Student: The target is a PKD domain-containing protein from unclassified Acidobacteriota.

Target sequence: MVPTPTWTPTPTPTPTRTATPSILTASFAVSSAAPYVGGAVQFTDTSAGVPRSWQWTFGDGASSTDRNPTHAYALRGAYTVTLRVGNATTTSQAIRTITVGARARRHLRRR

Starting minibinder: SSIMTKTFEGETFTLEREGNRVYVYDENGKEVFYFEIKNKPDGQMSISMEVIDPKYKDRVEDLFDKISRVLYLNQ

Modelled complex:
Amino acid sequence: MVPTPTWTPTPTPTPTRTATPSILTASFAVSSAAPYVGGAVQFTDTSAGVPRSWQWTFGDGASSTDRNPTHAYALRGAYTVTLRVGNATTTSQAIRTITVGARARRHLRRR
Amino acid sequence: SSIMTKTFEGETFTLEREGNRVYVYDENGKEVFYFEIKNKPDGQMSISMEVIDPKYKDRVEDLFDKISRVLYLNQ
């Protein structure tokens, strides 16, 4: 009598589902990606879907829960800006770098 | 699409990558969550997640971090 083989490790199951494409997708616009120190930047939510919450981090330790905040950077540098949006089952975040320059010194023209 | 399995701290998941999406399944083939990564021409990147199995709700961000390191940063 041939013994019944033991089960081998289960092979990877084949997934069977159809996802809908309308997922909450974070997106934002900036008024400048290269502001100067102290220059206010407008951040504008352009997310797809129906967000119910907004959480911004500006990369300098500051944050906001406003939908469309303004922010100014105190020090030059490169900052990672993150917008996180959410609803009951879905979260999304959008990430972008802002490069803040030192104020340009202008030589004022006379006459 | 591509399919692979990964084990994190003794727990095995099946990962199916289809374009910008990665679907995550438990060891029985039940969907846990999926995520989607999009890159825009202006350099903005978006990451979206939907929790499918509610018992993983508090764990999906940690799982995403582990999975993304394997898929995108493990080189």

Tutor: All the structures and binding effects we discuss are computed predictions, not measurements.

Student: What does Glu50→Ala do to the starting binder?

Tutor: It is predicted to be tolerated, with essentially no change. Glu50, on the binder's fifth strand, only grazes the target's Thr89 and Thr90, and alanine brushes those and Pro21. The carboxylate seems to contribute little. The starting design remains the template, the best so far, on which each trial builds.

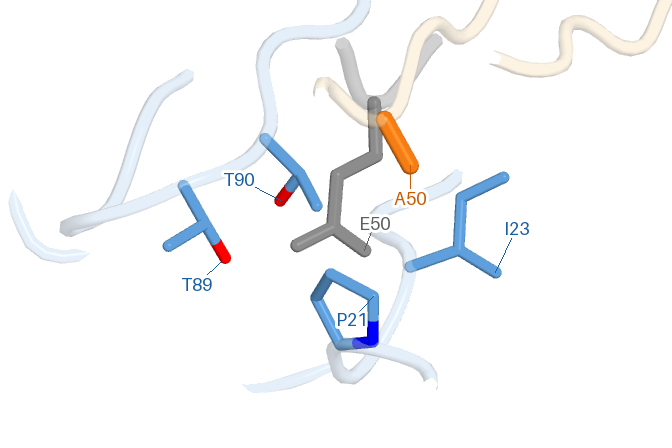
Glu50→Ala near target Pro21, Ile23, Thr89 and Thr90, with the old side chain gray, the new one orange and target residues blue. Each close-up shows one of several predicted models, with close polar atoms joined by dashes; the discussion ignores those that don't recur across predictions.

Student: And Ile3→Val, on the first strand?

Tutor: Predicted affinity stays about the same. Neither residue keeps a steady contact with the target, which may be why losing a methyl group matters so little. The template stands.

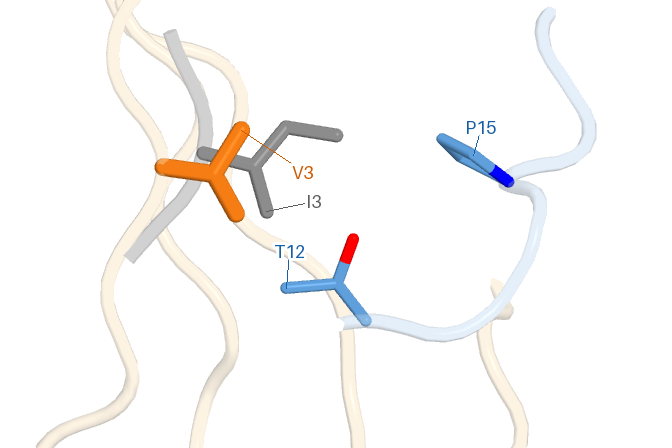
Ile3→Val, shown with target Thr12 and Pro15.

Student: What about Val51→Ala, on the fifth strand?

Tutor: Predicted affinity increases greatly. Both residues make a backbone hydrogen bond with the target's Thr89. What changes is Phe64, on the binder's helix, which now rests against target Arg84, Thr91 and Ser92. Perhaps the smaller side chain lets the helix settle closer. This becomes the template.

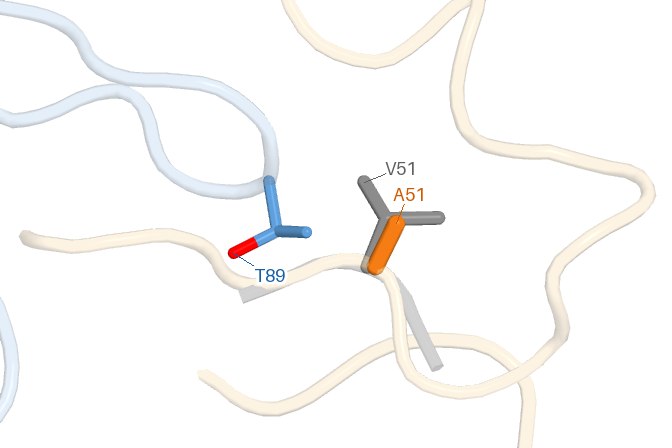
Val51→Ala beside target Thr89.

Student: How do Met45→Ile and Val60→Lys fare together?

Tutor: The calculation favors them. Position 45, on the fifth strand, keeps its backbone bond to target Ile95. On the helix, Val60 hardly reaches target Thr89 and Thr91, whereas lysine lies along Thr89 and hydrogen-bonds to Thr91 and the backbone of Asn87. The binder's Glu61 also engages target Arg84 and Thr91. A long chain with a hydrogen-bonding tip plausibly suits this polar patch, though the trial cannot divide the credit. Both substitutions join the template.

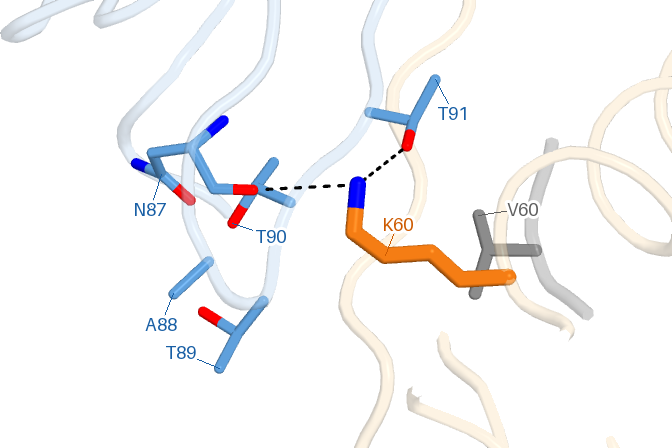
Val60→Lys with the target stretch from Asn87 to Thr91.

Student: What happens with Arg21→Ile and Glu31→Asp?

Tutor: Predicted affinity decreases, so neither is kept. Position 21, on the third strand, has no lasting target contact either way. Glu31, in a binder loop, leans on target Arg17 and hydrogen-bonds to the backbone of Thr18, while aspartate merely skims Arg17. It may be too short to reach, though Ile21 could also carry a cost.

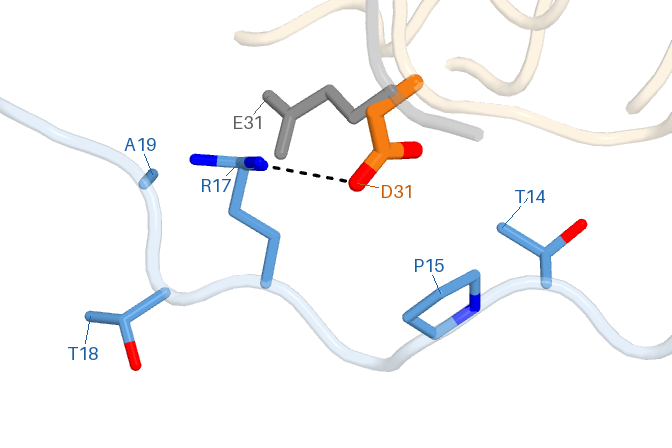
Glu31→Asp near target Pro15, Arg17 and Thr18.

Student: Suppose Glu31→Asp comes with Ile3→Pro instead?

Tutor: That pair is predicted to be severely damaging and is dropped. Asp31 again lacks the bond to target Thr18, now resting on Pro15, and the binder's Lys60 loses its bond to target Thr91. Position 3 still has no steady target contact, but proline lacks a backbone NH and may disturb the binder's first strand. That could explain the larger loss.

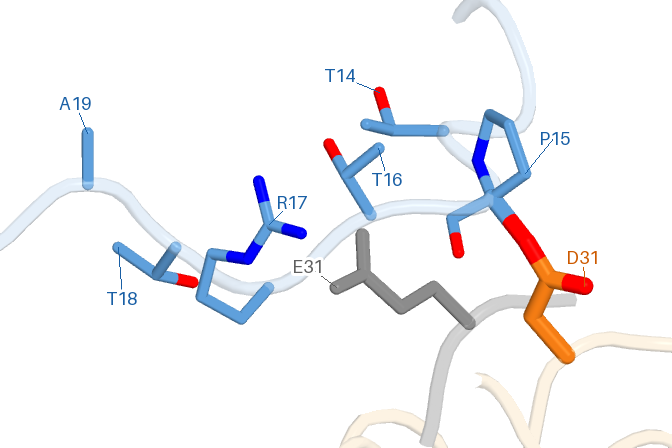
Glu31→Asp alongside target residues Thr14 to Ala19.

Student: What does Phe64→Ile do on the helix?

Tutor: The calculation strongly disfavors it. The phenyl ring spans target Arg84, Thr91, Ser92 and Gln93, but isoleucine covers only Thr91 and Ser92. The binder also loses hydrogen bonds from Glu31, Ala51 and Lys60. Being hydrophobic is apparently not enough here without the breadth of a ring. Phe64 stays.

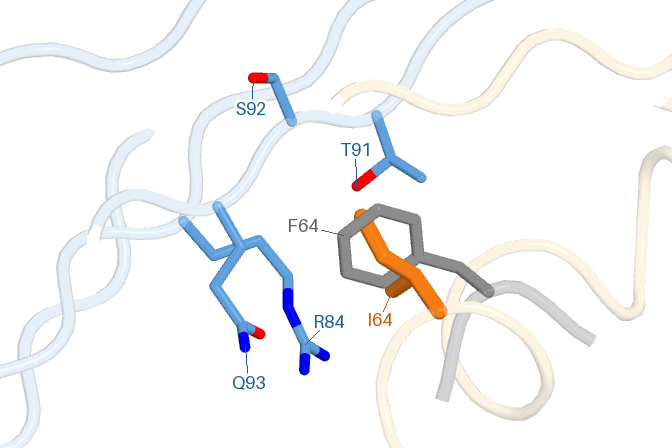
Phe64→Ile facing target Arg84, Thr91, Ser92 and Gln93.

Student: And Lys40→Phe with Phe64→Tyr?

Tutor: These are predicted to be advantageous. Tyrosine keeps a ring against target Arg84, Thr91 and Gln93, and adds a hydrogen bond to the Gln93 backbone. On the fourth strand, position 40 trades a hydrogen bond to target Ser27 for ring contact with it. The tyrosine's added bond is an appealing explanation, but either substitution could be responsible. Both enter the template.

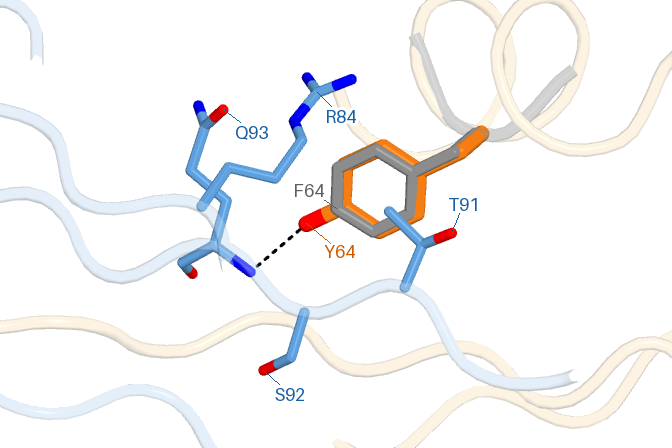
Phe64→Tyr with target Arg84, Thr91, Ser92 and Gln93.

Student: What comes of Ile47→Leu and Lys60→Glu?

Tutor: Predicted affinity decreases sharply, and the template is unchanged. Leu47 preserves the fifth strand's backbone bond to target Gln93. Glu60 still touches target Thr89 but lacks lysine's bond to Thr91, and its neighbor Glu61 lets go of target Arg84 and Thr91. Adjacent negative charges may unsettle this part of the helix, although leucine might also fit the binder less well.

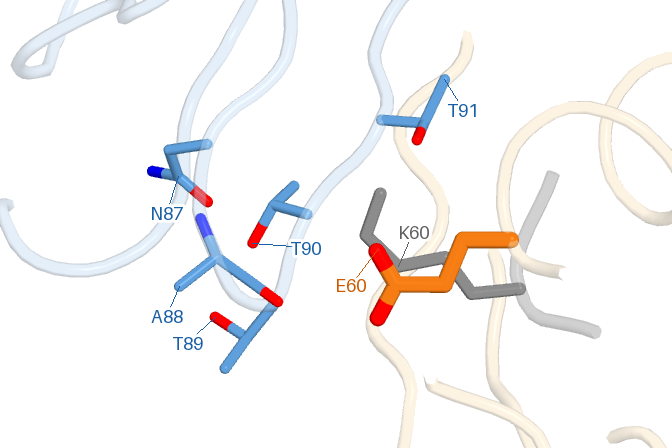
Lys60→Glu beside target residues Asn87 to Thr91.

Student: How about Glu36→Gln with Lys60→Thr?

Tutor: They are disfavored by the calculation and set aside. Gln36, on the fourth strand, makes fuller contact with target Ile23 than glutamate does. Thr60, however, scarcely reaches target Thr89 and Thr91, and the binder's Glu61 loses its hold on Thr91. This is consistent with position 60 needing length, without isolating that effect.

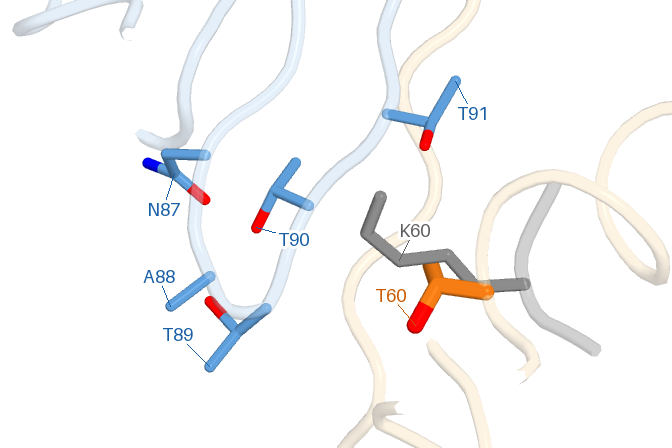
Lys60→Thr, shown with target Asn87, Thr89 and Thr91.

Student: What is the effect of Tyr23→Met and Asp42→Arg?

Tutor: The pair is predicted to be damaging, so the template holds. On the binder's third strand, Tyr23 lies against target Arg17, a contact methionine does not maintain. Asp42, in a loop, forms a salt bridge with target Arg96, and arginine puts a positive charge beside that positive residue. Swapping attraction for repulsion is a likely cost.

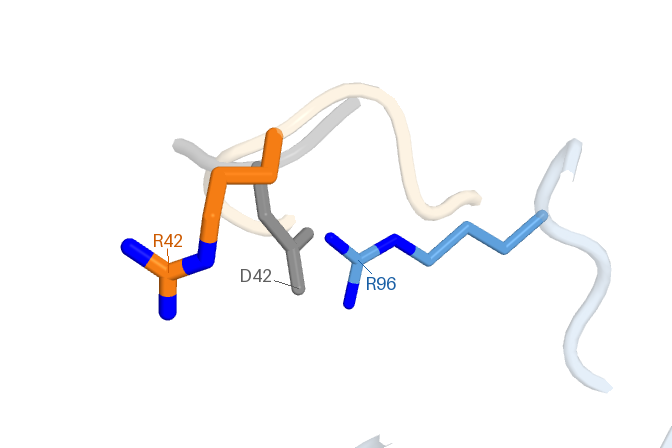
Asp42→Arg next to target Arg96.

Student: What about Tyr64→Gln?

Tutor: There is a large decrease in predicted affinity. Glutamine hydrogen-bonds to target Thr91 but gives up the ring's contacts with Arg84 and Gln93. The binder's Lys60 and Glu61 lose their own bonds to Thr91, and Glu61 its salt bridge to Arg84. As with isoleucine, the ring's coverage seems hard to replace, so Tyr64 is retained.

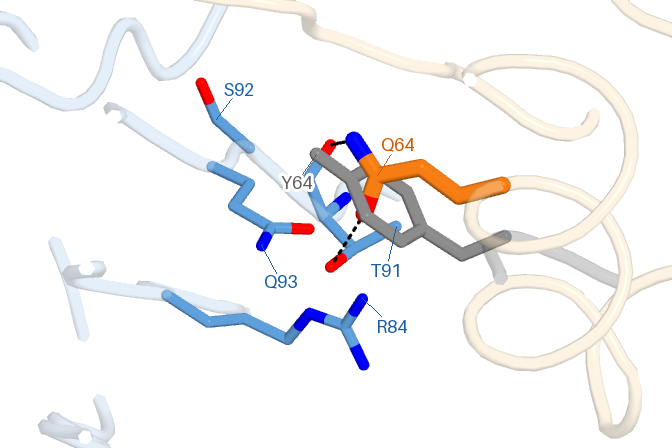
Tyr64→Gln facing target Arg84, Thr91, Ser92 and Gln93.

Student: And Ser46→Phe, on the fifth strand?

Tutor: It is heavily disfavored by the calculation. Ser46 hydrogen-bonds to target Ser92 and the backbone of Ala26. With phenylalanine, the complex cannot be modelled reliably, so its contacts are unknown. A bulky ring probably has no room where serine fits. The template keeps Ser46.

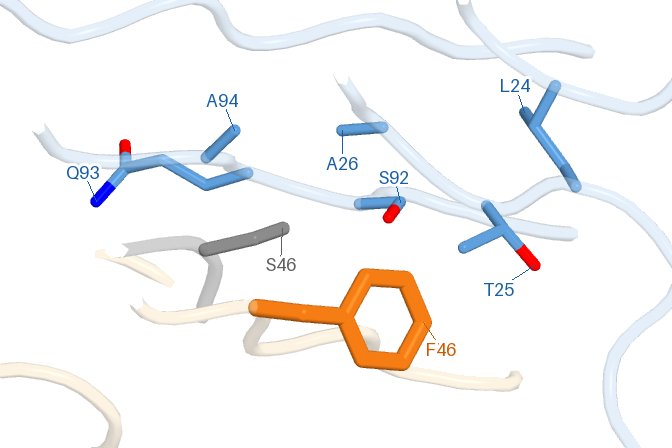
Ser46→Phe with target Leu24 to Ala26 and Ser92 to Ala94.

Student: How do Glu16→Asp and Met49→Phe turn out?

Tutor: They are predicted to be very damaging, and both are discarded. On the second strand, shortening Glu16 removes its salt bridge to target Arg17. Phe49 keeps the fifth strand's backbone bond to target Thr91, but nearby Ala51 loses its bond to target Thr89. The ring may pry that end of the strand away, the lost salt bridge may matter, or both.

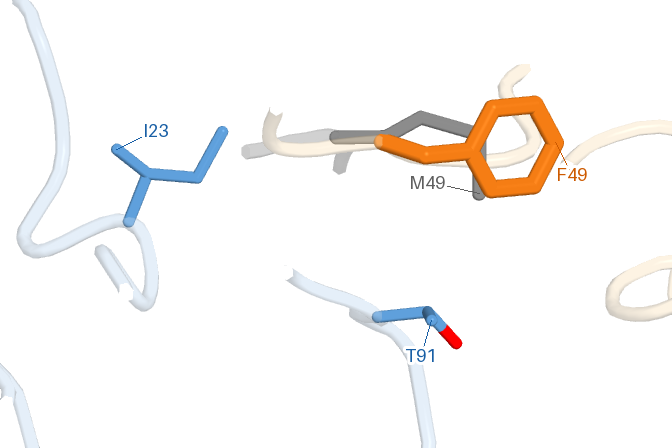
Met49→Phe near target Ile23 and Thr91.

Student: What does Glu50→Arg do?

Tutor: Predicted affinity is essentially unchanged. Glutamate makes only glancing contacts, while arginine hydrogen-bonds to the backbone of target Pro21 and Ser22 and rests on Ile23. Those additions bring no clear benefit, for reasons the contacts don't reveal. As alanine suggested, this position seems permissive. Glu50 remains.

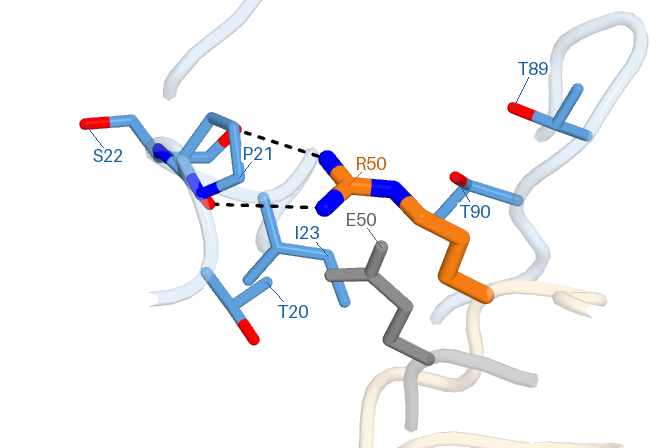
Glu50→Arg beside target Pro21, Ser22, Ile23, Thr89 and Thr90.

Student: And Tyr23→Asn?

Tutor: It is predicted to be tolerated, with no real shift, and the template stays. Asparagine loses the contact with target Arg17, just as methionine does. That contact therefore looks dispensable, which points toward Asp42→Arg as the trouble in the earlier pair, without proving it.

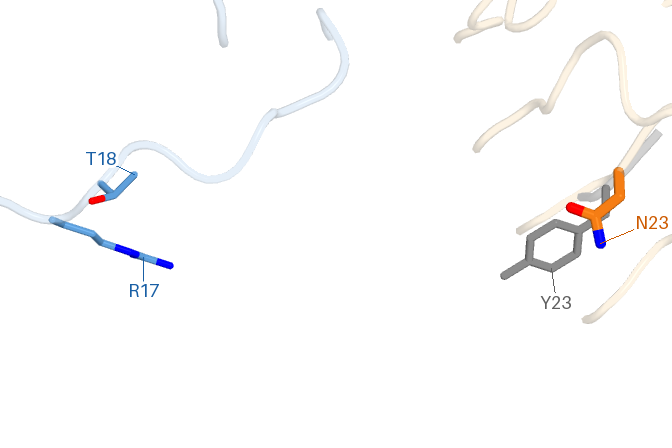
Tyr23→Asn with target Arg17 and Thr18.

Student: What happens with Glu61→Leu and Asp65→Tyr, both on the helix?

Tutor: Predicted affinity decreases. Both original residues form salt bridges with target Arg84, and Glu61 also hydrogen-bonds to Thr91. Leucine and tyrosine still touch Arg84, the tyrosine with a hydrogen bond, but neither offers a negative charge. The binder's Lys60 also loses its contacts with target Thr89 and Thr91, and Tyr64 slips off Arg84. That arginine seems to prefer acidic partners. Neither substitution is kept.

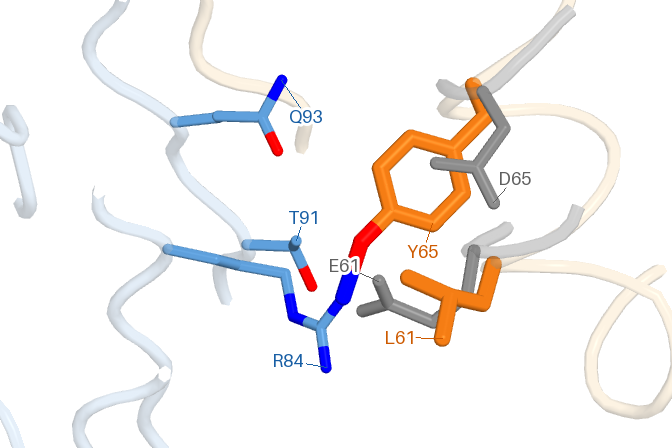
Glu61→Leu and Asp65→Tyr around target Arg84, Thr91 and Gln93.

Student: Which design is best overall?

Tutor: The template carrying Lys40→Phe, Met45→Ile, Val51→Ala, Val60→Lys and Phe64→Tyr. Its predicted affinity is far higher than the starting design's, and its interface is modelled with confidence.

Final sequence: SSIMTKTFEGETFTLEREGNRVYVYDENGKEVFYFEIKNFPDGQISISMEAIDPKYKDRKEDLYDKISRVLYLNQ

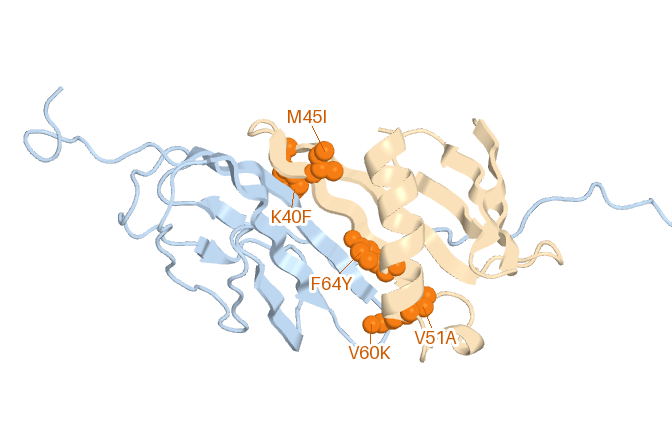
The final complex, with the target pale blue, the binder pale orange and side chains that differ from the start as orange spheres.

Student: So what does this target want from a binder?

Tutor: The predictions favor a strand that pairs with the target's backbone, using binder positions 45, 47, 49 and 51 against target Ile95, Gln93, Thr91 and Thr89. Along it, they favor alanine over valine at 51 and a small hydrogen-bonding serine at 46, while 50 accepts varied side chains.

On the binder's helix, they favor an aromatic ring at 64 across target Arg84, Thr91 and Gln93. With less certainty, since these changed in pairs, they favor lysine at 60 reaching target Thr91 and acids at 61 and 65 facing target Arg84. The same caution applies to an acid at 42 for target Arg96, and to full-length glutamates at 16 and 31 by target Arg17 and Thr18.

The calculation most clearly disfavors a bulky ring at binder position 46 and losing the ring at 64. Phenylalanine at 49, proline at 3, an acidic or short residue at 60 and a positive charge at 42 each appear only in disfavored pairs, so they are also worth avoiding.